# A nanobody against a Solanum verrucosum gag domain protein

The target is a retrotransposon gag domain-containing protein from Solanum verrucosum, and the sequence used may be a single domain of it. Its binding site is largely helical, with hydrophobic M32, I56, I59 and M60 among charged D28, R31, E52 and K55. Nearby loops supply N33 and D61.

Target sequence: MLAQVVANPVQQGAQAPRTTTHGERVRDFMRMNPPVFHGSKVDEDPQEFIDEVCKILTIMDVGACEKVELAAYQLKGVAQIWFDQWKGEKGNGCVVLWEDFKLAFLNRFFPLEFREAKLVEFMNLK

Starting nanobody: DVQLQASGGGSVQAGGSLRLSCVASQNDFSNFFVGWYRQVPGSQRERVALIHKERTLYAGSVEGRFTISRDNAKNSIYLQMNNLKPEDSAVYYCRAYEDGNYWGQGTQVTVSS

Predicted starting complex, target first:
């Protein structure tokens, strides 16, 4: 039996070695003043939100499994509701990776409605 | 690209102080995330301190003893280390991050009891 197999049953024990607690990492993340995203406010930029949060998570050397959890603290209102539903649809024991979250978030909040409206507007210019 | 040169390491007795410096080769990295990391042989590199604009972050083991600062006019990042302890002995690396990730070459800090 390899040590890697022994670590598998306990998700907390399978994560990278760390000298900080989850609560300490949340506090540190908040100290970096990450942006907030509501998903319903005028002039919110979903790409800017993702880019800035990603930079903070990268410099903090946050583990892959924790990145999404930390980013979710900054989702409010419509965005929070969407995230709770989206994560619930992932199923039991599913590790949510940053790239999966980023794609889902941008698909939901990058102006798909604007994109569809812009396409309709373009077609009507003729 | 950013090139970083770290300096200021050395040997000091416990309770002593050292000031590390890191000079960047490029102008205007005021928007960069910059920090100091340390590593002892056989261990993972540990984040010691981080600064972005006016926001700072410290590892719990150094909070209150170490101070990170930056001087944008000199393209420099500093780590003031006070009340040094033997467990602070390590190679210290500066890091700068914006779109790319850049590391200095490291400077050795040795604290004897």
């Amino acid at each position: 039996m390899l040590a890697q197999v022994v670590a598998n049953p306990v998700q907390q024990g399978a994560q990278a070695p760390r000298t900080t607690t989850h609560g300490e990492r949340v506090r540190d993340f908040m100290r970096m003043n990450p942006p907030v995203f509501h998903g319903s406010k005028v002039d919110e930029d979903p790409q800017e939100f993702i880019d800035e949060v990603c930079k903070i998570l990268t410099i903090m050397d946050v583990g892959a499994c924790e990145k999404v959890e930390l980013a979710a603290y900054q989702l409010k209102g419509v965005a929070q509701i969407w995230f709770d539903q989206w994560k619930g649809e992932k199923g039991n024991g599913c590790v949510v990776l940053w790239e999966d979250f980023k794609l889902a978030f941008l698909n939901r909040f990058f102006p798909l409605e604007f994109r569809e409206a812009k396409l309709v507007e373009f077609m009507n210019l003729k | 690209d950013v090139q970083l040169q770290a300096s200021g390491g050395g040997s000091v007795q416990a309770g002593g102080s050292l000031r590390l410096s890191c000079v960047a080769s490029q102008n205007d990295f005021s928007n960069f995330f910059v920090g100091w990391y340390r590593q002892v042989p056989g261990s993972q590199r540990e984040r010691v301190a981080l600064i972005h604009k006016e926001r700072t972050l410290y590892a719990g083991s150094v909070e209150g003893r170490f101070t990170i600062s930056r001087d944008n006019a000199k393209n420099s990042i500093y780590l003031q280390m006070n009340n040094l302890k033997p467990e602070d002995s390590a190679v210290y690396y500066c890091r700068a991050y914006e779109d790319g990730n850049y590391w200095g070459q490291g400077t050795q800090v040795t604290v004897s009891s």

Numbering is sequential along each chain, without an antibody numbering scheme. All structures and binding effects here are computed rather than measured. Each variant is compared with the parent, the best design up to that point.

## 1. F29S and S30G

Making F29S and S30G in CDR1 gives a poorer predicted binder. Neither position has a steady target contact before or after, so contacts do not explain the loss. Removing an aromatic ring and adding a flexible glycine may loosen the loop.

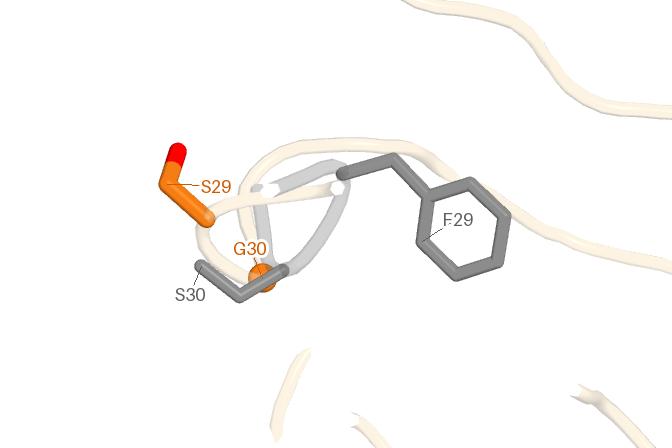
F29S and S30G, with the old binder laid onto the new pose and no target residue near enough to draw; close-ups show old side chains gray, new ones orange and target residues blue. These views use one predicted model apiece and draw its polar contacts as dashes; the text follows the consensus of the predictions, so the two can differ.

## 2. R55Y and Y97T

With R55Y and Y97T, the nanobody is a much poorer predicted binder. In the parent, R55 of CDR2 hydrogen-bonds to the backbone of target M32 and lies against M32 and N33, while Y97 of CDR3 covers target K55, T58 and I59. The variant has no reliable pose, and neither edit can be singled out.

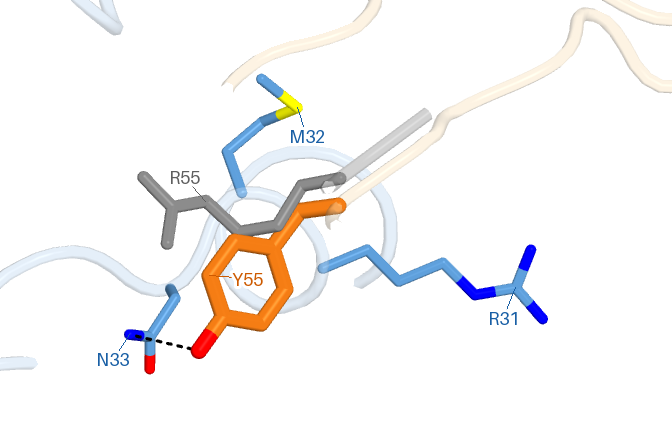
R55Y beside target R31, M32 and N33.

## 3. F33W, L57R and R95H

F33W, L57R and R95H together yield a far poorer predicted binder, with no dependable placement. The parent's F33 rests on target M32, K55, I56 and I59, its L57 on D28, R31 and M32, and its R95 pairs with D61. A larger ring, a charge replacing leucine and a weakened salt bridge are all possible causes.

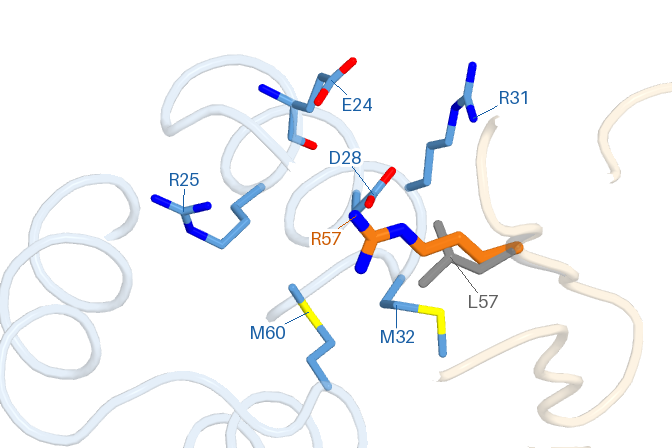
L57R, laid onto the earlier pose, with target D28, R31, M32 and M60.

## 4. R55I

R55I leaves predicted binding about the same. Isoleucine still touches target M32 but loses the backbone hydrogen bond and the N33 contact. The pose shifts, gaining a salt bridge from binder D99 to target K55 and losing one from binder E63 to target R31. Arginine appears dispensable at this position.

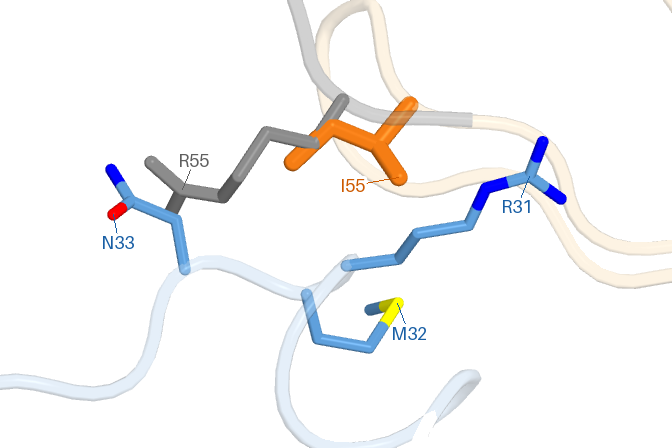
R55I near target R31, M32 and N33.

## 5. H52N, L57E and R95K

The combination of H52N, L57E and R95K is a much poorer predicted binder, and its pose is uncertain. The parent's H52 only grazes target M32 and E52, so the other edits are likelier suspects. Glutamate would bring a negative charge near target D28, and lysine may not reproduce arginine's pairing with D61.

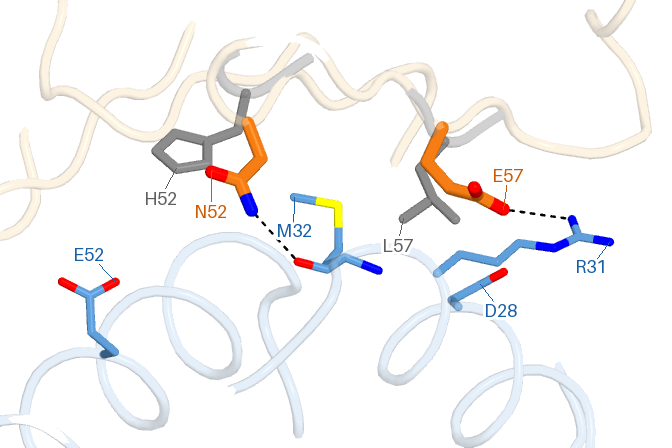
L57E and H52N with target D28, R31, M32 and E52.

## 6. L57M

L57M alone makes a poorer predicted binder. Leucine contacts target D28, R31 and M32, whereas methionine keeps only D28. The pose moves, and binder R95 gains a hydrogen bond to the backbone of target I59. A branched side chain may fill this spot better than a flexible, linear one.

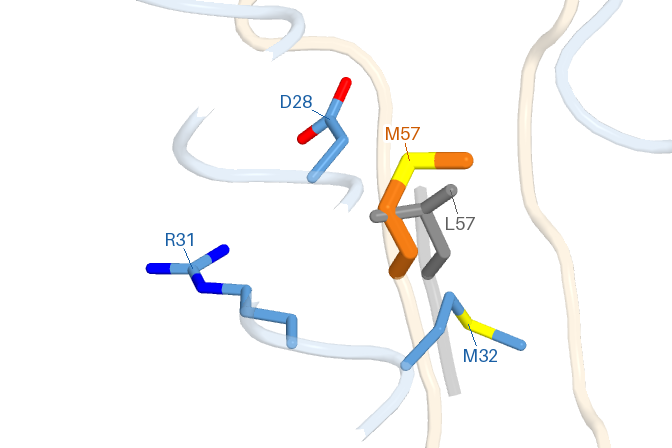
L57M against target D28, R31 and M32.

## 7. F33L and R95K

A far poorer predicted binder results from F33L with R95K. No convincing pose emerges. Both parent residues touch target I59, so shrinking the ring and exchanging arginine could weaken the same patch, though their effects cannot be separated.

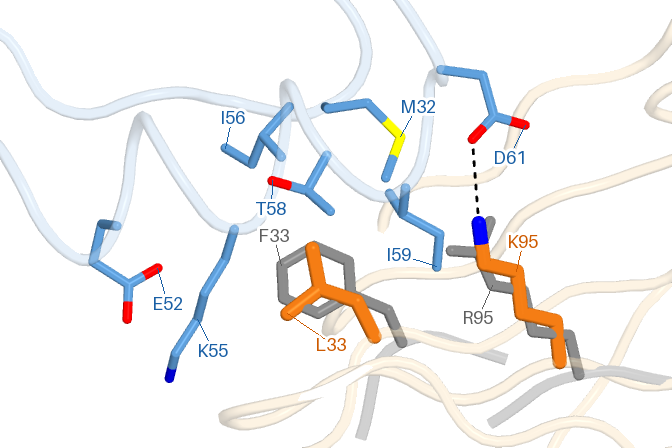
F33L and R95K with target M32, K55, I56, I59 and D61.

## 8. R55K, Y97I and E98G

R55K, Y97I and E98G produce a much poorer predicted binder that cannot be placed with confidence. The edits alter the binder's backbone bond partner for target M32, remove the ring over T58 and I59, and delete a salt bridge to target K55. Which matters most is unresolved.

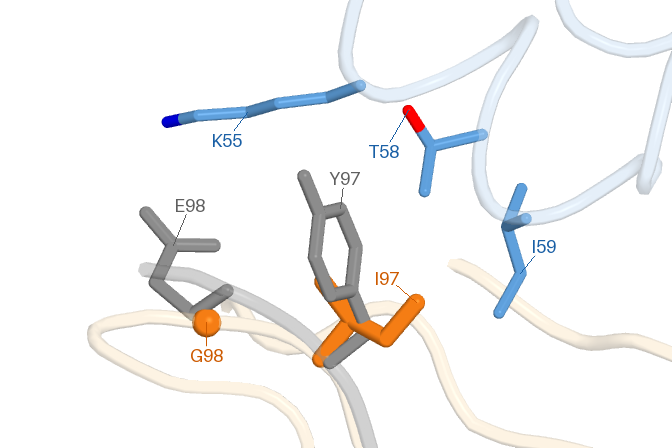
Y97I and E98G, laid onto the earlier pose, with target K55, T58 and I59.

## 9. L50F, Y97D and D99N

Carrying L50F, Y97D and D99N, this variant is a far poorer predicted binder and lacks a reliable pose. The parent's L50 lies on target M32 and I59, where phenylalanine may be too bulky. Aspartate would put a charge where binder Y97 covers target I59, while the parent's D99 scarcely reaches target K55.

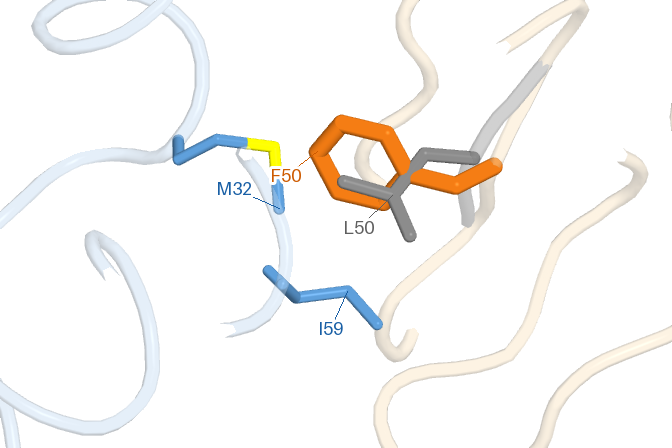
L50F, laid onto the earlier pose, with target M32 and I59.

## 10. R55N

R55N gives a better predicted binder and becomes the parent. Asparagine retains both the packing and the backbone hydrogen bond with target M32, while dropping the N33 contact. A short, neutral amide may make that bond more economically than a long cation near target R31. The contacts alone do not explain the gain, since binder Y37 loses its bond to the backbone of target I59 and binder R95 its salt bridge to target D61.

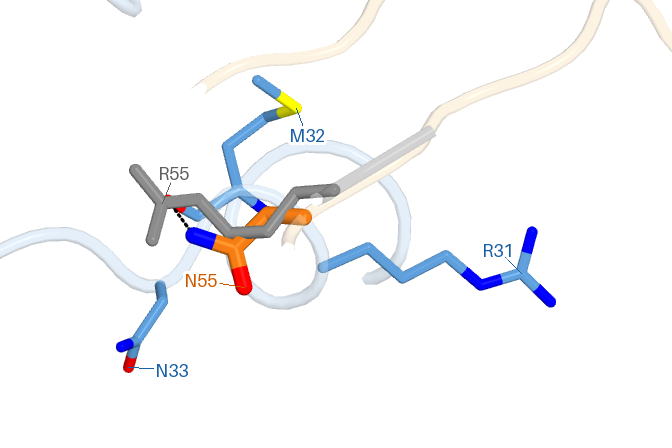
R55N beside target R31, M32 and N33.

## 11. N55Y

With N55Y, the design is a poorer predicted binder. Tyrosine lies against target M32 and N33 and hydrogen-bonds to N33, but gives up the M32 backbone bond. Binder Y37, R47 and R95 regain polar contacts with target I59, M60 and D61, so a richer set of contacts need not mean a better prediction.

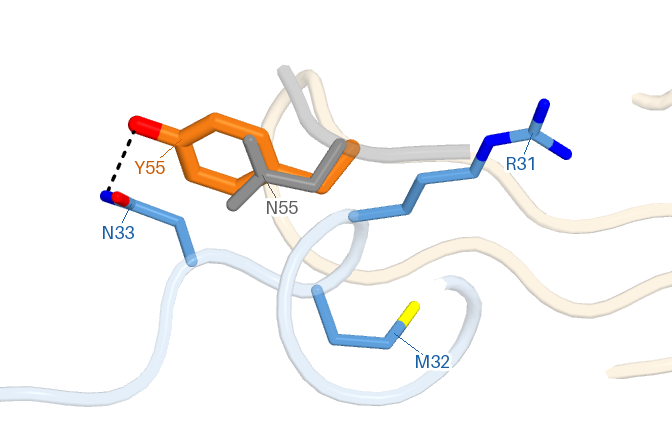
N55Y near target R31, M32 and N33.

## 12. F33Y, N55R and E98D

F33Y, N55R and E98D make a poorer predicted binder. Binder Y33 keeps the ring's packing and adds a hydrogen bond to target E52, and binder D98 preserves the salt bridge to target K55. The restored arginine, however, misses the backbone of target M32. In the shifted pose, binder Y97 leaves target I59 and binder R47 switches from target D61 to D28. Undoing R55N plausibly contributes to the loss.

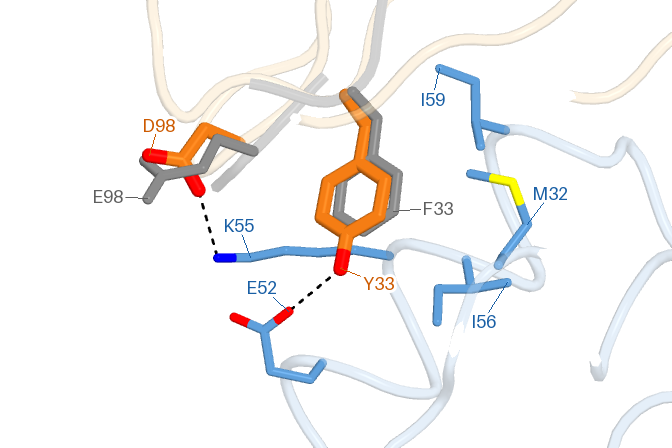
F33Y and E98D, with the old binder laid onto the new pose, near target M32, E52, K55 and I59.

## 13. V34L and L57I

Together, V34L and L57I yield a better predicted binder, and both are carried forward. In this parent L57 reaches target D28 and R31; isoleucine adds M32, which binder H52 now also contacts. Binder position 34 has no steady target contact in either form. Branching closer to the backbone may improve the fit at 57, but an indirect effect of V34L is also possible.

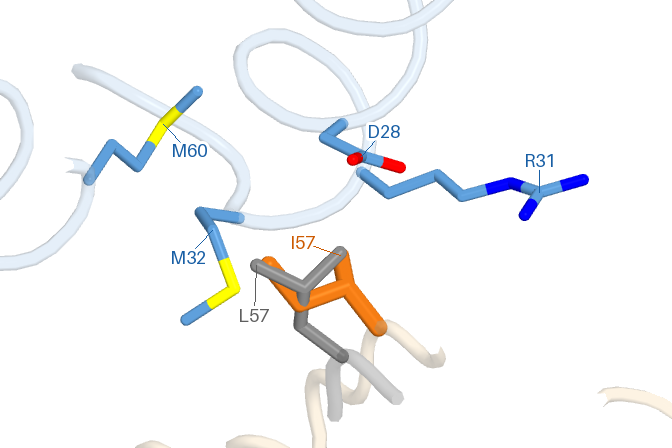
L57I against target D28, R31, M32 and M60.

## 14. E98G

On its own, E98G is a poorer predicted binder. By now the glutamate only brushes target K55, as does the glycine. The losses appear in CDR2, where H52 leaves target M32 and N55 loses its backbone bond to it, suggesting an indirect effect on how the nanobody sits.

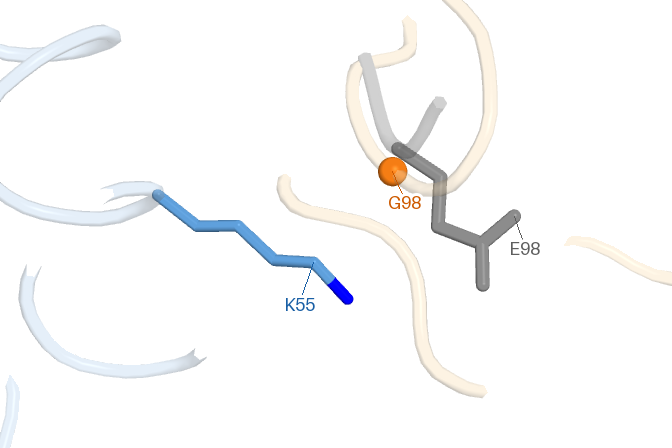
E98G near target K55.

## 15. F33Y, Y97V and E98G

Combining F33Y, Y97V and E98G gives a better predicted binder, the new parent. Binder Y33 retains the hydrophobic contacts and adds packing and a hydrogen bond with target E52. Valine covers target K55, T58 and I59 as tyrosine did, and G98 remains marginal. Binder Y37 bonds to the backbone of target I59, and binder R47 engages target D28 and the M60 backbone, while binder H52 and N55 let go of target M32.

Both F33Y and E98G have appeared in poorer predicted binders, so the gain belongs to the combination. A smaller residue at 97 may let the framework settle more closely.

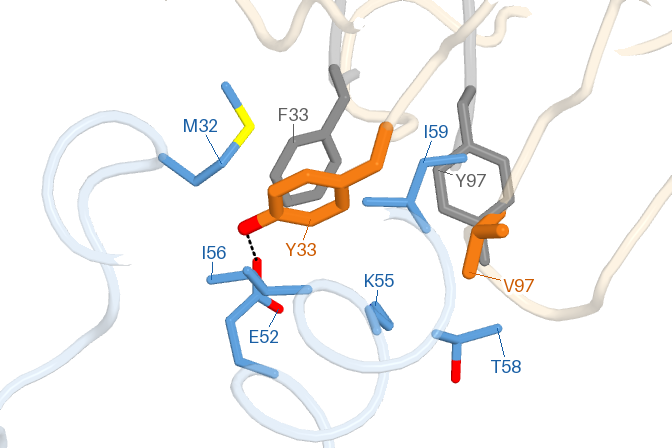
F33Y and Y97V with target M32, E52, K55, T58 and I59.

## 16. N101D

Predicted binding is essentially unchanged by N101D, and the parent stays. Either side chain makes only glancing contact with target T58, so the added charge seems to have little to act on.

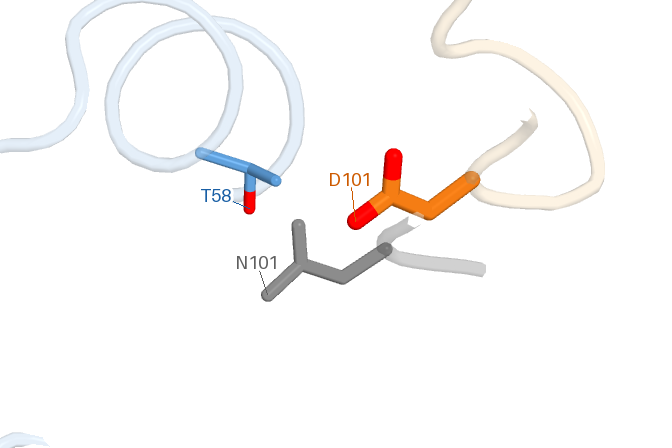
N101D near target T58.

## 17. V97N and G98E

V97N with G98E is a poorer predicted binder. Asparagine trades valine's packing on target K55, T58 and I59 for a hydrogen bond to the K55 backbone. Glutamate restores a salt bridge to the same lysine, and binder N55 touches target M32 again. These gains apparently fail to offset the lost nonpolar cover.

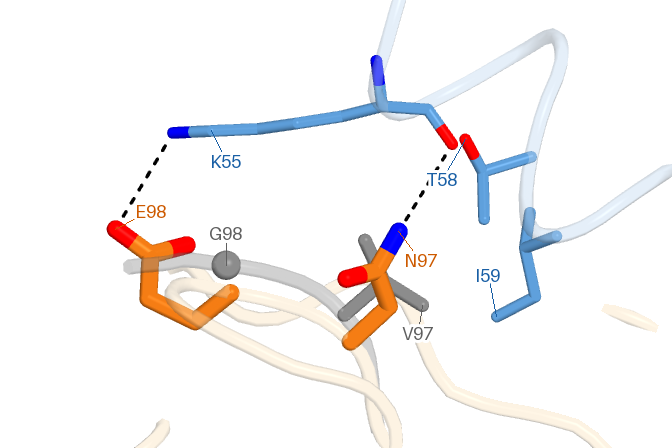
V97N and G98E with target K55, T58 and I59.

## What the target asks of a binder

The best design is variant 15, a far better predicted binder than the start, with a confidently modelled interface. It carries F33Y, V34L, R55N, L57I, Y97V and E98G.

Final nanobody: DVQLQASGGGSVQAGGSLRLSCVASQNDFSNFYLGWYRQVPGSQRERVALIHKENTIYAGSVEGRFTISRDNAKNSIYLQMNNLKPEDSAVYYCRAVGDGNYWGQGTQVTVSS

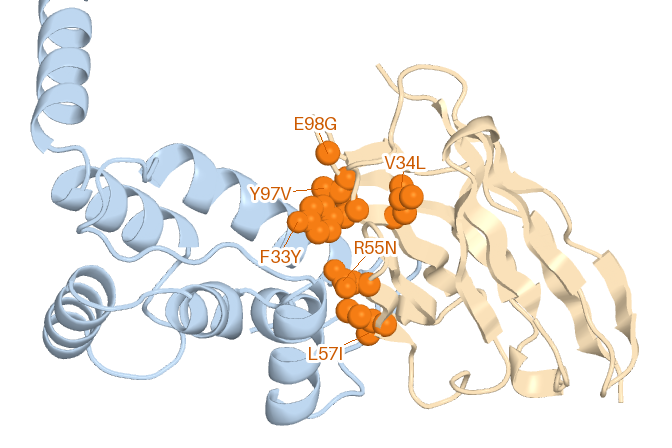
The final complex, with the target pale blue, the binder pale orange and side chains that differ from the start as orange spheres.

The predictions favor covering the target's hydrophobic patch around M32 and I59. Binder position 33 suits an aromatic ring, with tyrosine also reaching target E52. Branched aliphatic residues serve around it: binder L50 on target I59 and M60, I57 on D28, R31 and M32, and V97 on K55, T58 and I59.

Polar groups secure the rim. Binder R47 and R95 pair with target D28 and D61, and binder Y37, R47 and R95 hydrogen-bond to the target backbone at I59, M60 and T58 respectively. Asparagine is favored at binder position 55, although it keeps no steady contact in the final pose.

The predictions disfavor methionine at binder position 57 and tyrosine in place of N55. Charges at 57, polar residues at 97 and replacements of R95 also warrant caution, though each appears only alongside other edits. A salt bridge to target K55 seems a poor substitute for close packing over T58 and I59.